# Fitting a helical minibinder to RusA

The starting design is a 66-residue minibinder that lays two helices against the crossover junction endodeoxyribonuclease RusA from Nitrospirota.

Target sequence: MPAGRRRTGSHRSQVSVRVVSYRPAAKSEPVSKQPSASDLRPTVRQTHPRVPLHIPESSAVVTGESLDITLPVPPSINHQYATVQGRRVLSSAGRTYKEHVGQQIWLALSRSPHKRALLHRLQSESLALSIRFYFTSPLRRDVDGGLKIAQDALCEGIGLNDNRIVETHLYKDVDRANPRIRIALSLAAR

Starting binder: QKRLKEKKEALKKFRKAYERGMRSLDRIEKQLKGRGDELSEDLKKIIREIKESMEEWLDMMEKEVQ

In silico complex, binder last:
């Protein structure tokens, strides 16, 4: 019986449930033992009091032609601005978001040998902006509600006039465990 | 000339972001003052490098509008 077709019950991609924070998935050198975040509660190995650090590590990629960085989901549009004496001003949540974006951008730039070349190129070229939103539910808001504050934070943070951006690409995805945006600035196609 | 006004506007916005960023980094540095552990010392170095990079970029932007 030639079963030329197995069922269509193809595999569903499996959500990983325990990857990273644990073994880390072992990307670090496999210490001869594999401590896992859930197995090894970091006791206070350092005898010093814990210092609350406000600059988290960035997962950015910087090249001579592009910047790609992961950031938190921006505040909703109703929480980005407030009205004070008849003017729209950035709310506390909006200011905090822009501060965070600036810290992450400059952390990535300061560590990159491409910083100067990239920044000069961004000042003179036509650019494409790409933002992928990862929400916790497919029923979430439209993606352009976060575009303005994310673009403003990026452009202000590196001193870029936003009219350099001649293309904008917006995407929506779902990631229940890790809501975020991925924002990239690159050269526009010719 | 064609873009000088755009560069001045970008510089004005960057100065505000620069001042905001410096205040935020200063707050973190104050929390690290007096701490000598390796993590705190590494973070102090990172903060200094960030500040120097931002200052350097501000200087370059200011030269471009002169």
């Amino acid at each position: 019986m030639p079963a030329g077709r197995r069922r269509t019950g193809s595999h569903r991609s499996q959500v990983s449930v325990r990857v990273v924070s644990y073994r880390p998935a072992a990307k670090s050198e496999p210490v001869s033992k594999q401590p896992s975040a859930s197995d090894l509660r970091p006791t206070v190995r350092q005898t010093h009091p814990r210092v609350p650090l406000h600059i988290p590590e960035s997962s950015a990629v910087v090249t001579g032609e592009s910047l790609d960085i992961t950031l938190p989901v921006p505040p909703s549009i109703n929480h980005q601005y407030a009205t004070v004496q008849g003017r729209r001003v950035l709310s506390s949540a909006g200011r905090t978001y822009k501060e965070h974006v600036g810290q992450q951008i400059w952390l990535a730039l300061s560590r990159s040998p491409h910083k100067r070349a990239l920044l000069h190129r961004l000042q003179s070229e036509s650019l494409a902006l790409s933002i992928r939103f990862y929400f916790t539910s497919p029923l979430r808001r439209d993606v352009d509600g976060g575009l303005k504050i994310a673009q403003d934070a990026l452009c202000e943070g590196i001193g870029l006039n936003d009219n350099r951006i001649v293309e904008t690409h917006l995407y929506k995805d779902v990631d229940r465990a890790n809501p975020r945006i991925r924002i990239a600035l690159s050269l526009a196609a010719r | 000339q064609k873009r000088l006004k755009e560069k001045k506007e970008a510089l004005k916005k960057f100065r505000k972001a620069y001042e905001r960023g410096m205040r935020s980094l200063d707050r973190i540095e104050k929390q690290l003052k007096g701490r000598g552990d390796e993590l705190s010392e590494d973070l102090k170095k990172i903060i200094r490098e960030i500040k120097e990079s931002m200052e350097e970029w501000l200087d370059m932007m200011e030269k471009e509008v002169q």

The binder's first helix runs past target Glu99, Gln103 and the stretch from Glu156 to Asn161, where a helix gives way to a loop. Its second helix covers target Trp106, Leu107 and Leu119, with a salt bridge to Lys115.

All structures here are computed, so every effect on binding is a prediction rather than a measurement. Each variant is compared with the working design, the best so far, and its changes carry forward only if it does better.

## 1. What happens when binder Arg20 changes to Ala?

The predicted effect is negative. Arg20, on the first helix, rests against target Glu99 and forms a salt bridge with Glu156, while alanine keeps no steady contact. The binder shifts, also losing the links from its Ser24 and Arg27 to target Gln103 and Glu99. This acidic patch seems to suit arginine.

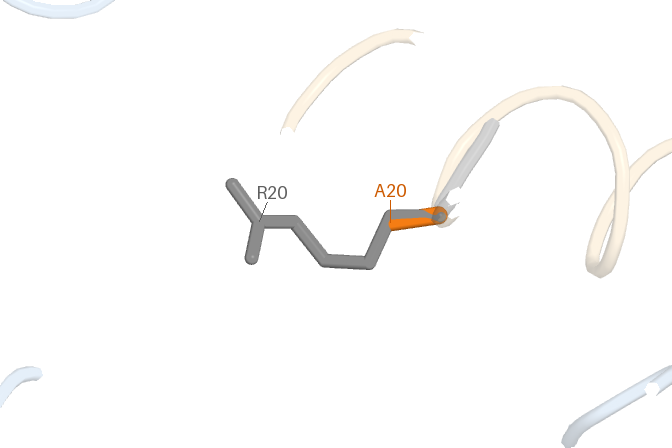
Arg20 to Ala, with the old binder overlaid on the new pose, the old side chain gray and the new orange; target residues, blue elsewhere, are too distant to appear. These views use one predicted model apiece and draw its polar contacts as dashes; the description keeps to bonds found in a majority of the models.

## 2. What does Gln31 to Thr do?

Predicted binding stays about the same. Neither side chain makes steady contact from this first-helix position, which probably explains the tolerance, although the pose moves.

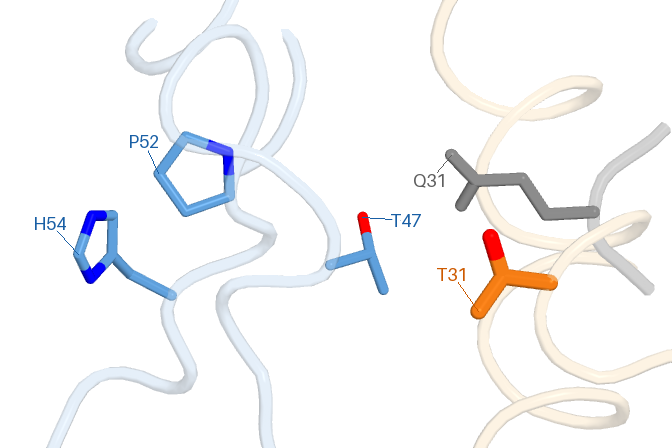
Gln31 to Thr near target Thr47, Pro52 and His54.

## 3. How does Phe14 to His fare?

The predicted effect is neutral. Phe14, on the first helix, lies against target Trp106 and residues Gly157 to Gly159. Histidine retains only the Trp106 contact, suggesting that a ring against this tryptophan may be enough.

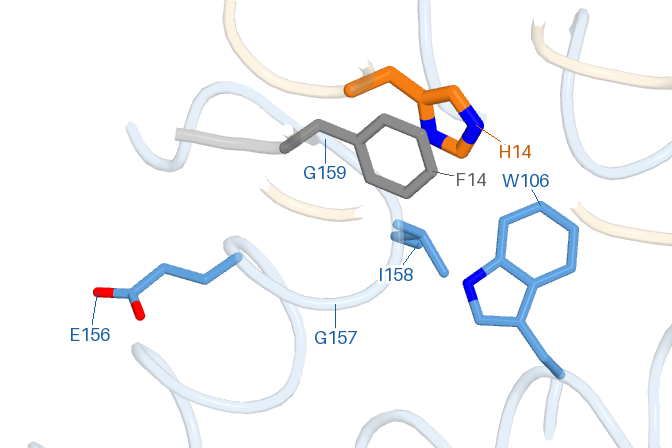
Phe14 to His beside target Trp106 and Glu156 to Gly159.

## 4. What about Ser53 to Gly with Met61 to Ile?

The pair is predicted to improve binding, and both second-helix changes enter the working design. Ser53 touches target Trp106 and Ser110 and hydrogen-bonds to Lys115, whereas glycine only grazes Ser110. Position 61 trades target Gly159 for the hydrophobic Leu119.

The binder resettles, bringing its Ile46 and Glu49 against target Leu107 while giving up some other contacts. Removing a side chain may let the helix seat better, but neither change can be credited alone.

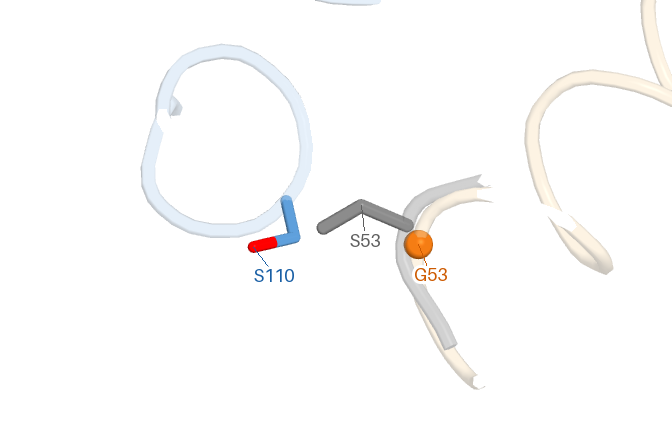
Ser53 to Gly beside target Ser110, with the old binder overlaid on the new pose.

## 5. What comes of changing Ile50 to Tyr?

This variant is expected to be a far weaker binder. Ile50, on the second helix, nestles against target Trp106 and Leu107. Tyrosine leaves both for Gln103, and binder Glu49 stops packing against target Arg111. The long, polar-tipped ring probably fits this hydrophobic patch poorly.

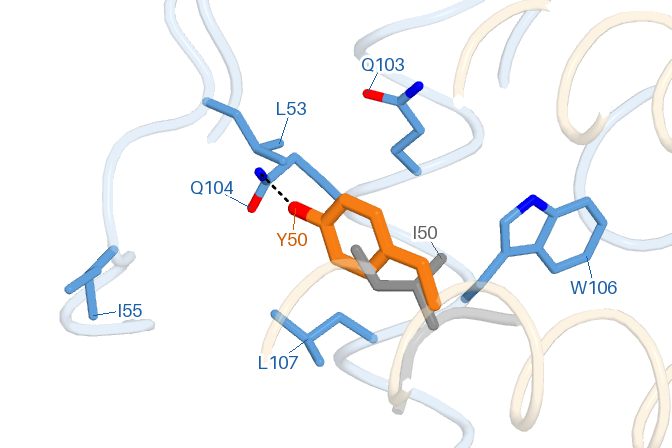
Ile50 to Tyr among target residues including Gln103, Trp106 and Leu107.

## 6. How do Lys13 to Tyr and Ala17 to Met act together?

They leave predicted binding essentially unchanged, so neither first-helix change is kept. Lys13 leans on target Glu156, which tyrosine only brushes. Ala17 touches target Trp106, and methionine extends that reach to Lys98, Glu156 and Gly157. Both changes could be neutral, or their effects could cancel.

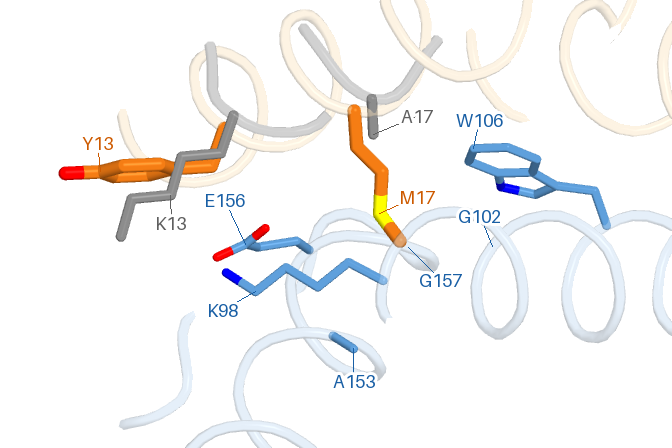
Ala17 to Met and Lys13 to Tyr near target Lys98, Trp106, Glu156 and Gly157.

## 7. What follows from Arg27 to Glu?

Reversing this charge has little predicted effect. In the current pose, Arg27 on the first helix only skims target Glu99, and glutamate makes no lasting contact. There is apparently little to lose in this arrangement.

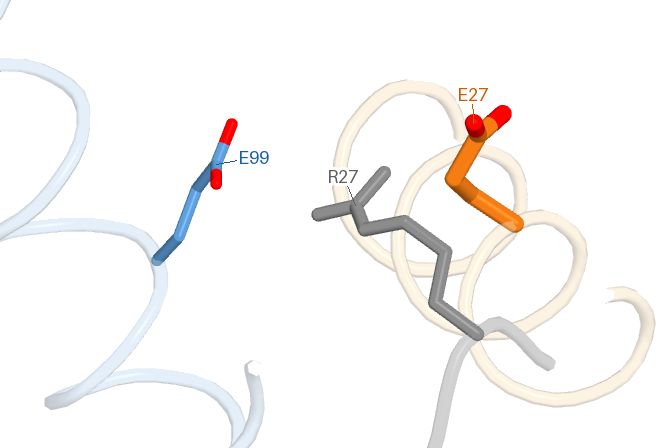
Arg27 to Glu near target Glu99.

## 8. How does Arg20 to Lys compare?

It is predicted to impair binding. Arginine now makes only glancing contact with target Glu99, and lysine does much the same with Glu99 and Arg95. Farther away, binder Glu6 loses a backbone hydrogen bond to target Asn161. The local contacts explain little, but with alanine and lysine both falling short, arginine seems to offer more than charge.

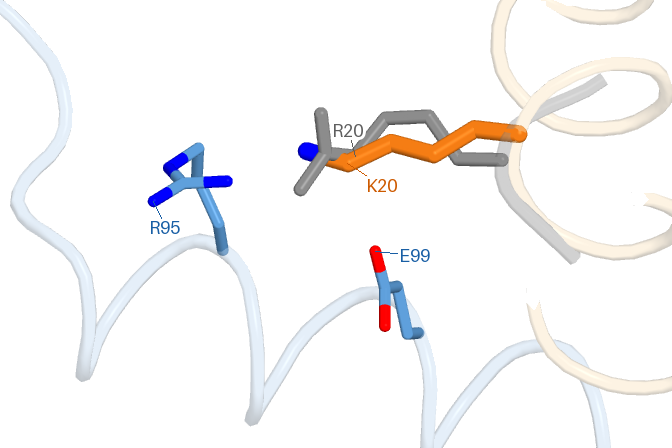
Arg20 to Lys near target Arg95 and Glu99.

## 9. What do Phe14 to Val and Ser24 to Met do?

Their predicted effect is strongly negative. Valine gives up phenylalanine's contact with target Trp106 and scarcely reaches Gln123, Ile158 and Gly159. Along the same helix, methionine replaces serine's hydrogen bond to target Gln103 with packing against Glu99 and Gln103, and the binder shifts. The missing ring, the missing hydrogen bond or both could be responsible.

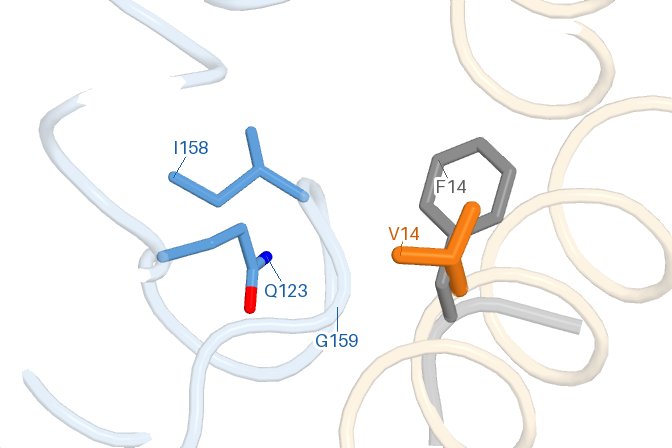
Phe14 to Val near target Gln123, Ile158 and Gly159, with the old binder overlaid on the new pose.

## 10. What about Ser24 to Met with Trp57 to Met?

A much weaker binder is expected. In the working design, Ser24 hydrogen-bonds to target Gln103, while Trp57 on the second helix lies among target Leu109, Lys115, Leu119 and Ile158 and hydrogen-bonds to the Ile158 backbone.

The variant cannot be placed reliably, so its contacts are unknown. Methionine's side chain cannot donate a hydrogen bond, which may matter at either site, but the two effects cannot be separated.

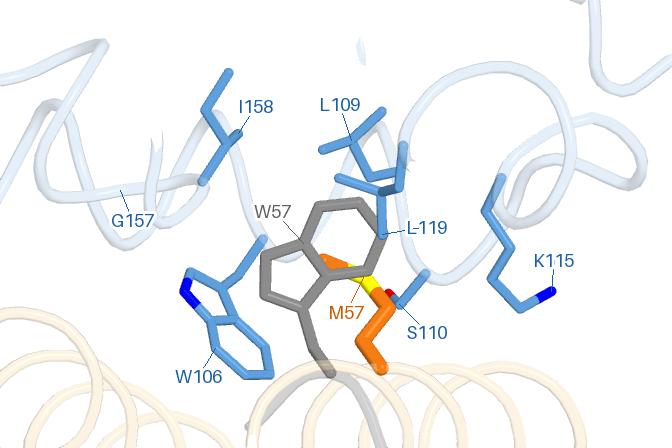
Trp57 to Met with target residues including Leu109, Lys115, Leu119 and Ile158.

## 11. What does Lys13 to Tyr do alone?

It is predicted to improve binding greatly, and it joins the working design. Where lysine rests on target Glu156, tyrosine lies along Gly159, Leu160 and Asn161 and hydrogen-bonds to Asn161. A broad ring with a polar tip plausibly suits this loop. As the pose adjusts, binder Arg20 gains a hydrogen bond to the target's Glu156 backbone, though binder Glu6 loses its bonds to the target.

Variant 6 differs from this one only by Met17, so that methionine appears to cancel the benefit.

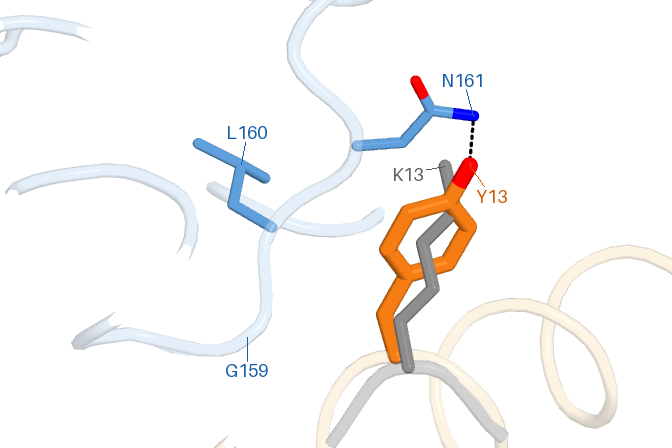
Lys13 to Tyr beside target Gly159, Leu160 and Asn161, with the old binder overlaid on the new pose.

## 12. How does Glu49 to Ile fare?

The variant is expected to bind about equally well. On the second helix, isoleucine keeps glutamate's contact with target Leu107, drops the salt bridge to Arg111 and gains a backbone hydrogen bond with Ser110. That salt bridge appears replaceable.

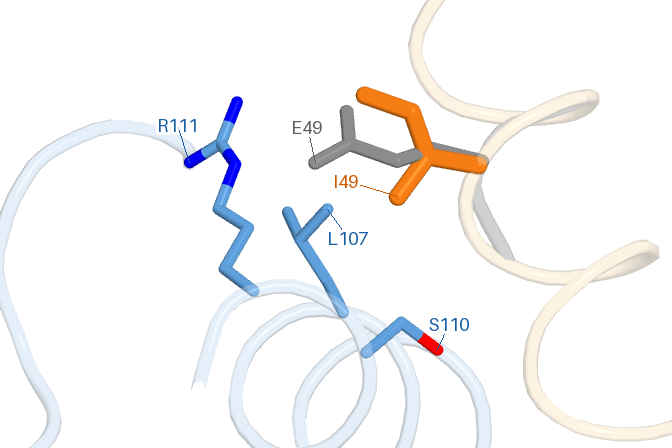
Glu49 to Ile near target Leu107, Ser110 and Arg111, with the old binder overlaid on the new pose.

## 13. What happens with Ala17 to Met and Ile46 to Thr?

Together they are predicted to impair binding severely. Ala17 sits lightly over target Glu156 to Gly159, whereas methionine presses against Lys98, Trp106, Glu156 and Gly157. On the second helix, position 46 keeps target Leu107 but loses Ile55.

The binder moves, and its Tyr13 comes away from target Gly159 and Leu160. As in variant 6, bulk at position 17 may keep tyrosine off the loop, although Thr46 could share the blame.

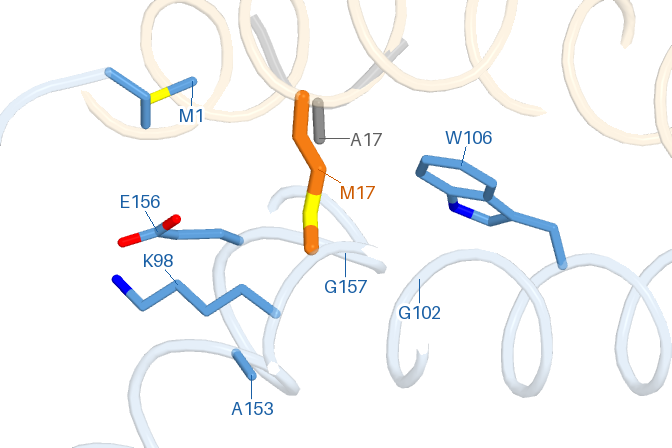
Ala17 to Met near target Lys98, Trp106, Glu156 and Gly157, with the old binder overlaid on the new pose.

## 14. What is the effect of Leu43 to Glu?

Predicted binding hardly changes. Leu43, on the second helix, meets target Leu53 and Ile55, while glutamate just brushes target Val19 and Val20 in a shifted pose. The contacts do not explain why losing this hydrophobic packing costs so little.

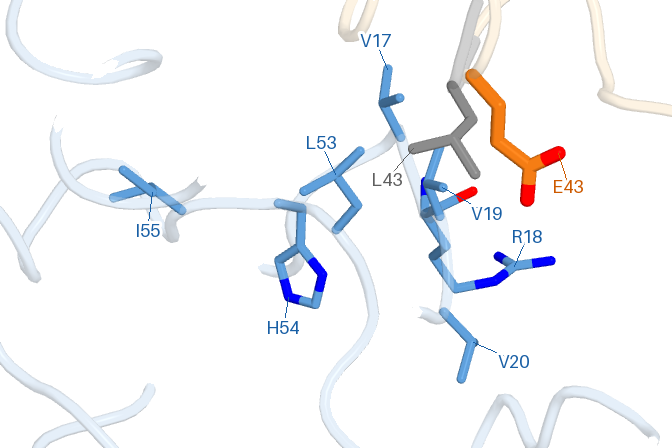
Leu43 to Glu near target Val19, Val20, Leu53 and Ile55.

## 15. What does Arg27 to Phe do?

The predicted effect is sharply negative. In this working design Arg27 forms a salt bridge with target Glu99, whereas phenylalanine merely grazes target Arg50. The pose shifts, breaking binder Arg20's hydrogen bond to target Glu156 and binder Trp57's contact with target Arg116.

Glutamate is tolerated here in variant 7, so lost charge is an incomplete explanation. The salt bridge may matter more in the newer pose, or the ring itself may displace the binder.

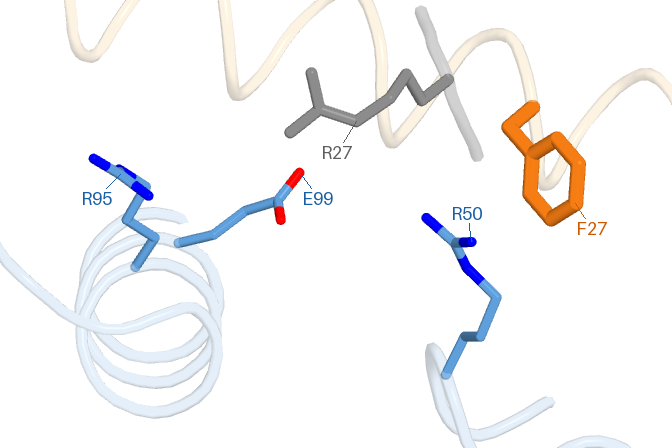
Arg27 to Phe near target Arg50, Arg95 and Glu99.

## What RusA wants from a binder

The best design is variant 11, which carries Lys13 to Tyr, Ser53 to Gly and Met61 to Ile. It is expected to be a far stronger binder than the start, and its interface is modeled with confidence.

Final binder: QKRLKEKKEALKYFRKAYERGMRSLDRIEKQLKGRGDELSEDLKKIIREIKEGMEEWLDMIEKEVQ

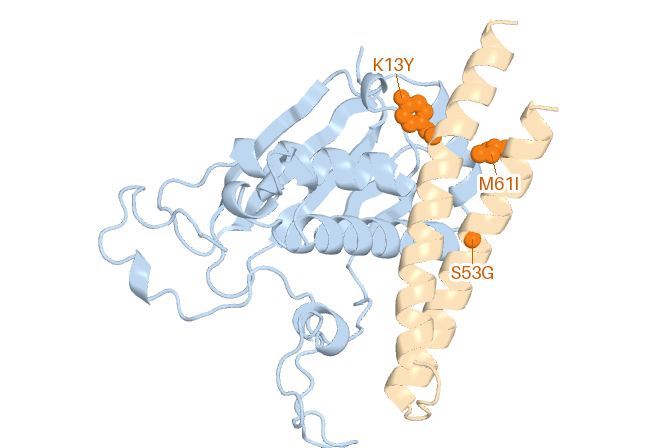
The final complex, with the target pale blue, the binder pale orange and side chains that differ from the start as orange spheres.

On the binder's first helix, the predictions favor Tyr13 against the target's Gly159 to Asn161 loop, a small residue at 17 and, probably, an aromatic ring at 14 facing target Trp106. They also favor Arg20 near target Glu156 and, in the final pose, Arg27 paired with target Glu99.

On the second helix, they favor compact, hydrophobic Ile50 against target Trp106 and Leu107, along with Gly53 and Ile61 as a pair. Binder Ser24 and Trp57 look worth keeping, though that evidence comes from combined changes. Binder positions 31, 43 and 49 tolerate the substitutions tried.

The predictions argue against large rings at binder positions 27 and 50, alanine or lysine at 20, and methionine at 17 alongside Tyr13, where gaining contacts for one side chain appears to cost its neighbor more valuable ones.